The target was a DNA-binding protein from Balneolales, possibly a single domain of it. Its site was a mostly helical surface with a short stretch of loop, mixing aliphatic and charged side chains.

Target sequence: MKRSIYVETTIFSYLTGKPSANLINAARQQTTNLWWEKRRKDFRLFVALPVIDEASNGDPDAAAKRLAVIRKIPVIGLTPQASVLASFLIKETPFPVNAEVDALHIAIACVNQFDFILTWNFKHIANAEIRSKLEILVESQGYRLPVICTPEEFVY

Starting design, a 66-residue minibinder: MKKKEEKEKREELEEILYEIKIRIIKQFAEIEKNASDEDKEILDEIFEDFFKIMIRMKNRLQKEDQ

Predicted structure:
Amino acid sequence: MKRSIYVETTIFSYLTGKPSANLINAARQQTTNLWWEKRRKDFRLFVALPVIDEASNGDPDAAAKRLAVIRKIPVIGLTPQASVLASFLIKETPFPVNAEVDALHIAIACVNQFDFILTWNFKHIANAEIRSKLEILVESQGYRLPVICTPEEFVY
Amino acid sequence: MKKKEEKEKREELEEILYEIKIRIIKQFAEIEKNASDEDKEILDEIFEDFFKIMIRMKNRLQKEDQ
């Protein structure tokens, strides 16, 4: 059975954004497109309502392009268990500010037992400084933290 | 009081637009399952144009709530 990936919002931003003059952003765009074209079929992909909500923000033209890609991916529902875990993570994890939606992404992926979280969100989700604490907290609630990774880890 | 009624009606409109957004996303996914590659391209164009308009309305409603 193919392994599963929760695809977090930033992936779609890089897939559909206009070419960037910023070298870091351009490299992420290129890598994300390579993963989408060459590797995505090796996995079962999922999104949830928070991804759709975040992708709907900002410039209408850009948002519509993100949603056009997202609609091709199965949408999983929000469960009470995910809401409870997200609230616990917000309370107990030393996130930088404004982590509520990102904690919800993590919680949804844990509760649904995905193998991976695919993201470029280094501030909250792929944050090396809090990863060990996050793993301990998730396990204390009876879940396992999915492997958090970027497209680079699948294409190179 | 009128300000409170206007806020409640705006919130109701936002909820309705949100429900429409989710329903249309799901229905486009179902239609695409059986679509030809040519039809998928047309569906992509329809989806993008429709949602650009919907998101413009959402942004306007949220801006007035501030």

All structures and binding effects came from computation rather than measurement. Each step mutated the incumbent, the best binder so far, and only mutations that improved on it were carried forward.

The first step assessed K to L at position 52, and predicted binding was weaker than that of the starting design. The mutation replaced a positive charge on binder helix 2 with a hydrophobic side chain. Neither design could be placed reliably on the target, so contacts did not explain the decline.

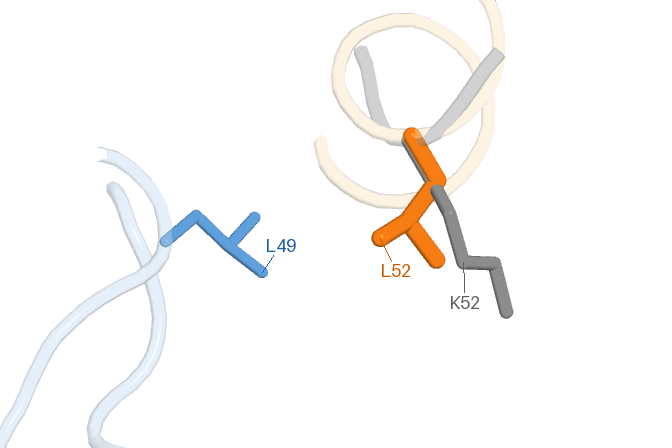
K to L at position 52 near target L49, with the old binder laid onto the new pose, the old side chain gray, the new one orange and the target blue. These views use one predicted model apiece and draw its polar contacts as dashes; the text counts only contacts that most of the models share.

When F to G at position 47 was introduced, modelled binding weakened. Glycine removed an aromatic ring from helix 2 and may also have loosened the helix, although the binding geometry was uncertain both before and after.

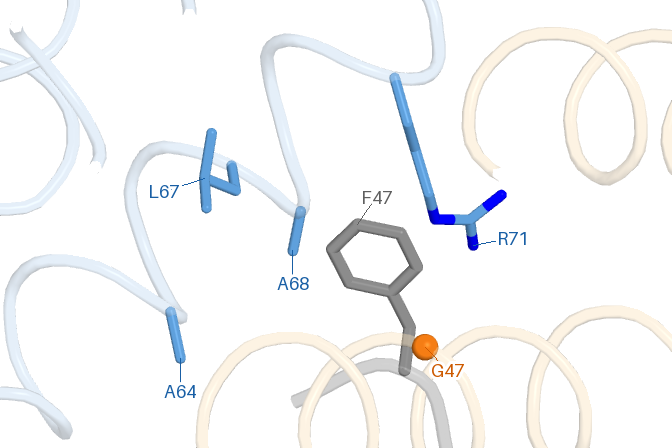
F to G at position 47, with target A64, L67, A68 and R71.

The predicted affinity conferred by I to V at position 25, F to L at position 51, R to K at position 56 and K to L at position 58 trailed that of the incumbent. Together they shrank a hydrophobic side chain on each helix and removed a positive charge. With no dependable pose, the cost could not be traced to any one mutation.

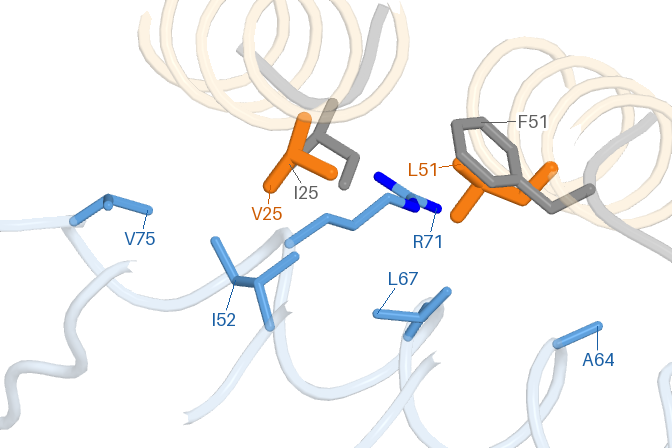
I to V at position 25 and F to L at position 51, with target I52, A64, L67, R71 and V75.

For predicted binding, A to N at position 29 was highly beneficial. The alanine design had lacked a reliable pose, whereas the new asparagine on helix 1 hydrogen-bonded to both the backbone and the side chain of target R71. An amide can donate and accept hydrogen bonds, as a methyl group cannot, and this probably helped fix the binder in one orientation. The variant became the incumbent.

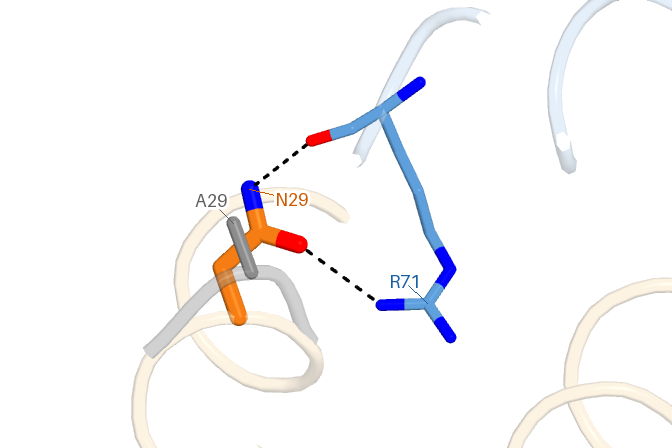
A to N at position 29, with target R71.

The next variant carried I to Y at position 55, and its computed binding was far weaker than the incumbent's. The isoleucine on helix 2 had rested against target P60 and A63, but with tyrosine the complex was no longer well defined. These small target residues plausibly lay too close to accommodate a large ring.

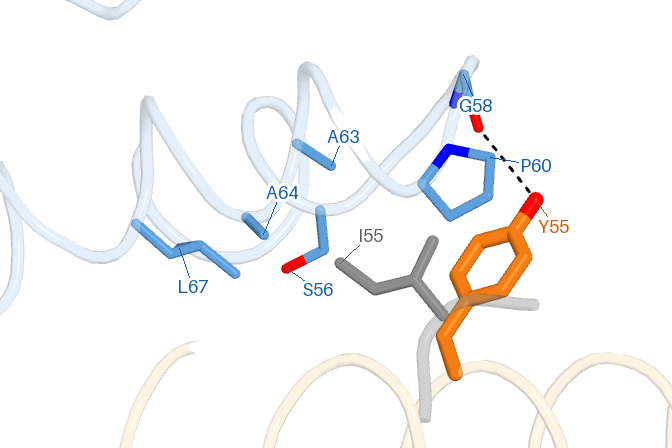
I to Y at position 55, with target S56, P60, A63 and nearby residues.

Introducing N to I at position 29 sharply weakened predicted binding. The isoleucine side chain could not reproduce the hydrogen bonds to target R71, and the binder lost its settled placement. Since alanine had also fared poorly, the position appeared to need polar bonding more than hydrophobic bulk.

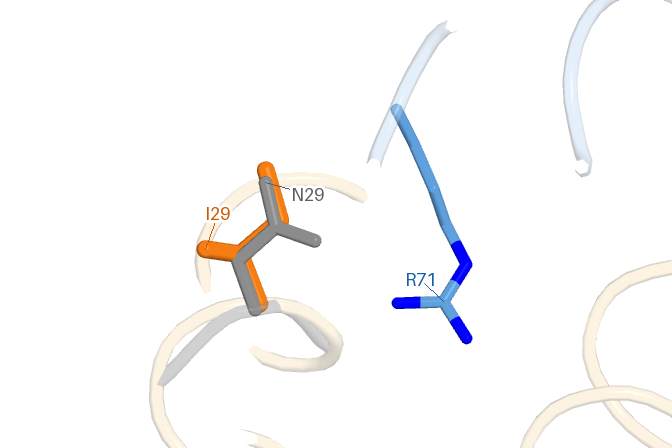
N to I at position 29 beside target R71, with the variant laid onto the earlier design's pose.

With R to L at position 56, expected affinity fell far below that of the incumbent. The arginine on helix 2 had lain against target P60, and no reliable pose remained without it. Leucine can also pack against proline, so that contact did not fully explain the loss; the reach or charge of arginine may have mattered.

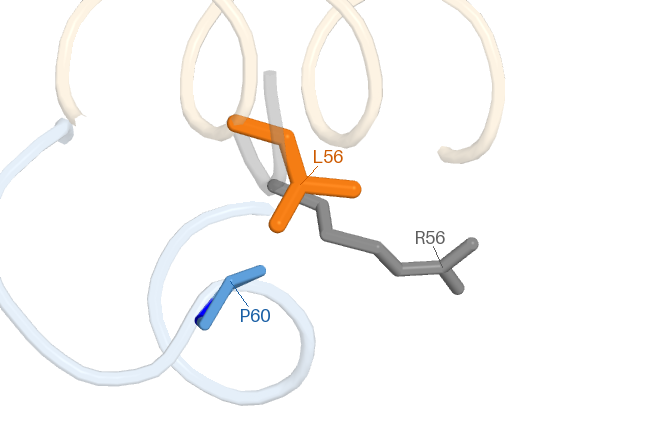
R to L at position 56, with target P60.

For modelled binding, E to Q at position 32 was severely detrimental. The glutamate on helix 1 had formed salt bridges with target R71 and K72, while the glutamine variant could not be positioned with confidence. Because the two side chains are nearly the same shape, the missing negative charge was the likely cause.

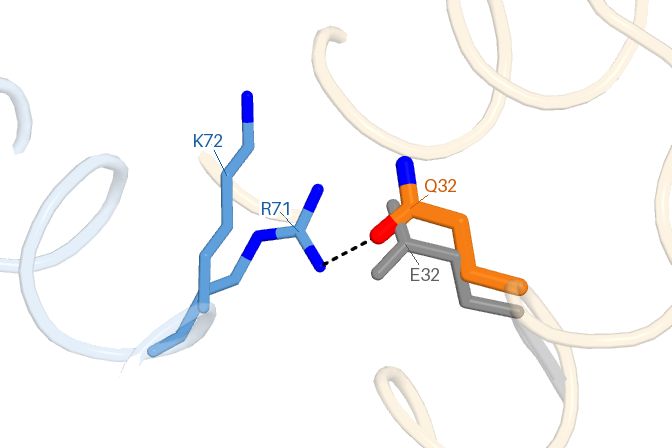
E to Q at position 32, with target R71 and K72.

The following step assessed F to M at position 51, and predicted binding was far stronger than the incumbent's. Phenylalanine on helix 2 had contacted target L67, whereas methionine contacted both A64 and L67. Its flexible, unbranched chain probably fitted this aliphatic patch better than a rigid ring. The mutation joined binder N29 in the new incumbent.

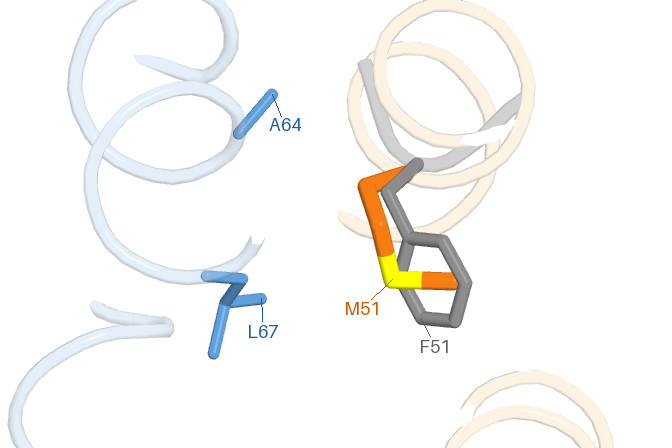
F to M at position 51, with target A64 and L67.

When I to L at position 42 was introduced, computed binding stayed about the same. Neither residue at this helix 2 position made a lasting contact with the target, and the conservative exchange was not kept.

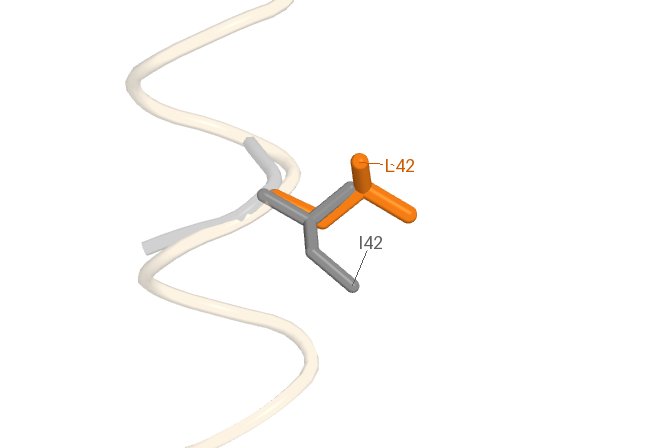
I to L at position 42, with no target residue close enough to be drawn.

The predicted affinity conferred by L to E at position 43, D to E at position 44, F to Y at position 47 and I to E at position 55 trailed the incumbent's by a wide margin. On helix 2, L43 had only grazed target R71, and D44 had formed salt bridges with target R71 and K72. Binder F47 had covered target L67, A68 and R71, and binder I55 had met target P60 and A63. The variant had no trustworthy pose. Placing a carboxylate against the nonpolar partners of position 55 was a plausible cause, but the step did not isolate it.

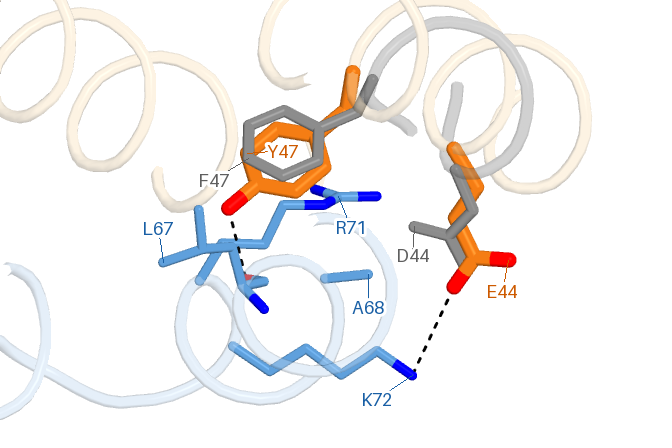
F to Y at position 47 and D to E at position 44, with target L67, A68, R71 and K72.

For predicted binding, Q to K at position 62 was neutral. This helix 2 position, near the end of the chain, held no steady target contact with either residue, so the added charge apparently found no partner. The incumbent was unchanged.

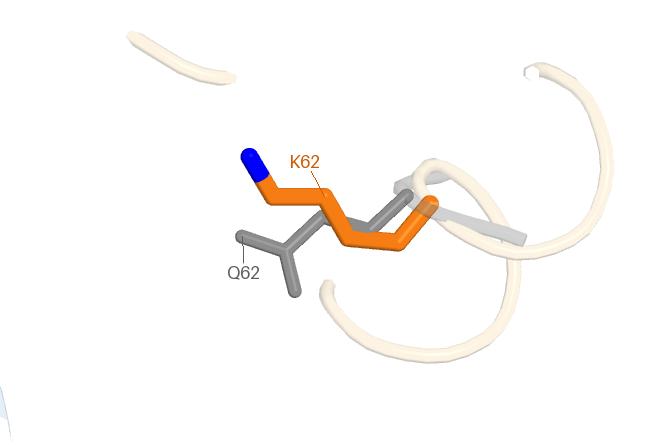
Q to K at position 62, with no target residue near enough to show.

Another variant combined Y to L at position 18, I to F at position 25, I to V at position 55 and R to L at position 60, and its modelled binding was stronger than the incumbent's. On helix 1, Y18 had touched and hydrogen-bonded to target D53; leucine gave up the bond but packed against target L49, I52 and D53. Binder F25 kept the isoleucine's contact with target R71 and also reached target I52. On helix 2, V55 retained target P60 and A63 and added S56, while position 60 made no steady contact before or after.

Elsewhere, binder I22 gained packing against target L49 and I52, and binder K58 moved its hydrogen bond from the backbone of target S56 to that of D53. Binder D44 lost its salt bridge to target K72, and binder E48 its packing against target A68. Broader hydrophobic coverage around target L49 and I52 may have outweighed these losses, though this step alone credited no single mutation. All four were carried forward.

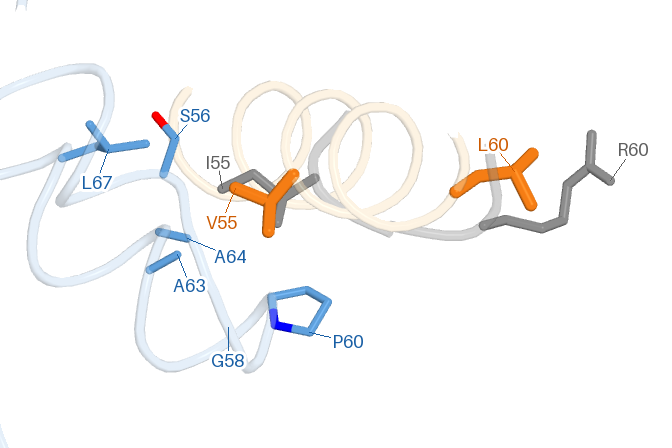
I to V at position 55 and R to L at position 60, with target S56, P60, A63 and nearby residues.

Introducing E to I at position 48 left expected binding essentially unchanged. The glutamate on helix 2 had merely brushed target A64, K65 and A68. Isoleucine packed against target A64, but binder K52 lost its own contact with that residue, so the effects may have cancelled. The mutation was not retained.

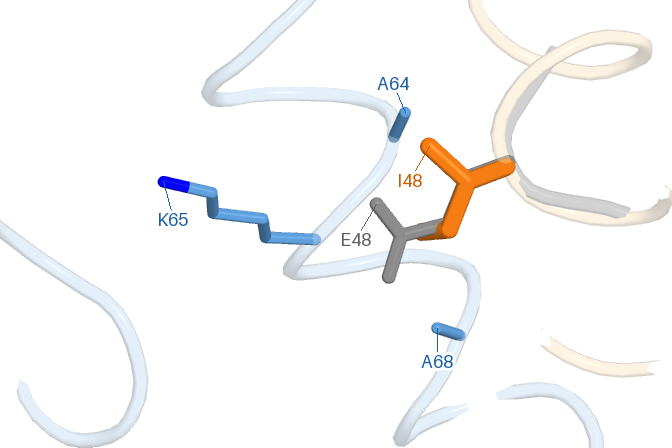
E to I at position 48, with target A64, K65 and A68.

The computed affinity conferred by F to V at position 25 fell short of the incumbent's. Phenylalanine had spanned target I52 and R71, whereas valine reached only R71. Binder D44 regained its salt bridge to target K72 and binder E48 its packing against target A68, but these apparently did not make up for the shorter side chain.

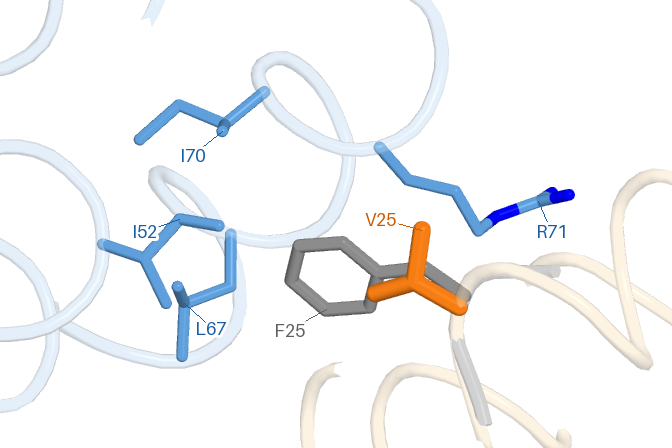
F to V at position 25, with target I52, L67, I70 and R71.

For predicted binding, F to Q at position 25 was detrimental. Glutamine, longer than valine but polar, likewise kept target R71 and lost target I52. Binder D44 again paired with target K72, while binder K52 lost contact with target P60. Both replacements suggested that a large hydrophobic group at position 25 was what engaged target I52.

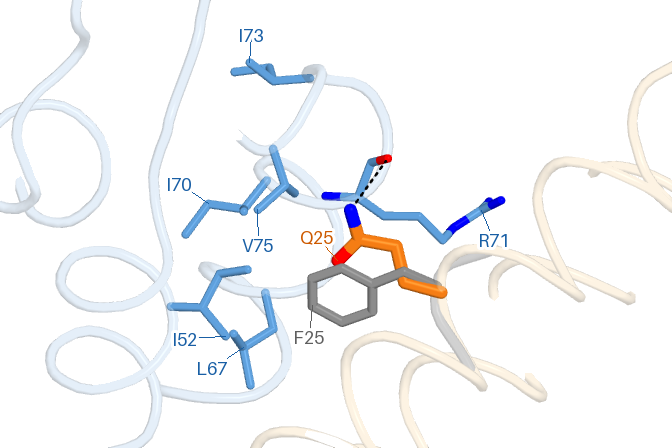
F to Q at position 25, with target I52, L67, I70, R71, I73 and V75.

The variant with E to R at position 32 was assessed next, and its modelled binding was weaker than the incumbent's. The salt bridges to target R71 and K72 gave way to a positive charge close to R71, and binder K21 lost its hydrogen bond to target S56. As with glutamine earlier, the loss of charge pairing was the likely explanation, here with possible repulsion as well.

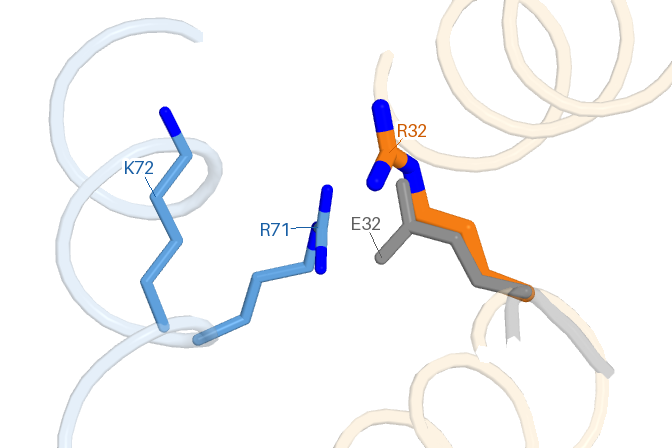
E to R at position 32, with target R71 and K72.

When I to N at position 22, F to Y at position 25, E to Q at position 32 and F to M at position 47 were introduced together, predicted binding weakened greatly. Binder I22 had contacted target L49 and I52, binder F25 target I52 and R71, and binder F47 target L67, A68 and R71. No reliable pose survived. Removing the salt bridges of binder E32 had been very costly alone in an earlier incumbent and probably contributed, but the share of each mutation was unresolved.

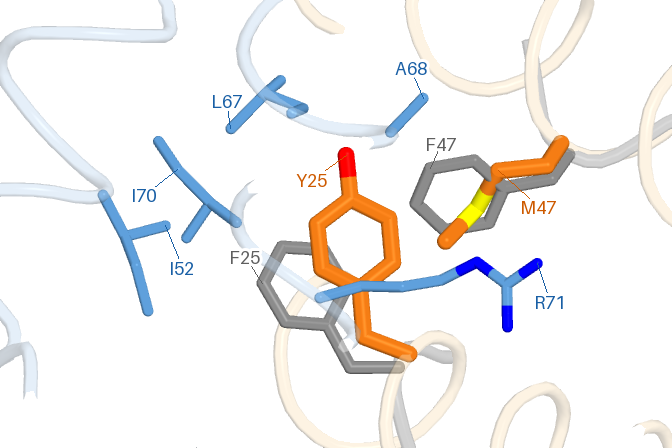
F to Y at position 25 and F to M at position 47 near target I52, L67, A68, I70 and R71, with the variant laid onto the earlier design's pose.

The best design overall differed from the start by carrying L18, F25, N29, M51, V55 and L60. Its interface was modelled with confidence, and its predicted binding was far stronger than that of the starting design.

Final design: MKKKEEKEKREELEEILLEIKIRIFKQFNEIEKNASDEDKEILDEIFEDFMKIMVRMKNLLQKEDQ

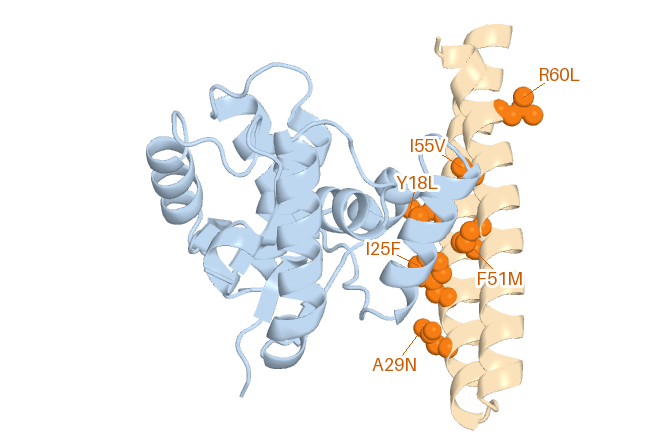
The whole final complex, with the target pale blue, the binder pale orange and the side chains that differ from the start as orange spheres.

The predictions favored a binder that surrounded target R71, using a hydrogen-bonding amide at position 29, acidic side chains at positions 32 and 44, and phenylalanines at positions 25, 28 and 47. They also favored hydrophobic cover from binder L18, I22 and F25 over the patch formed by target L49 and I52, a flexible methionine at position 51 against target A64 and L67, and a compact branched residue at position 55 against target P60 and A63. Polar contacts completed the interface: binder K21 with target S56, binder K52 with target D61, binder K58 with target D53 and N57, and binder N59 with the backbone of target G58. Several of these roles rested on modelled contacts rather than isolated mutations, and the exchanges tried at binder positions 42, 48 and 62 made little difference. In the binder, the predictions disfavored a nonpolar residue at position 29, a neutral or positive one at 32, a small or polar one at 25, glycine at 47, a bulky ring at 55, and leucine in place of the basic residues at 52 and 56.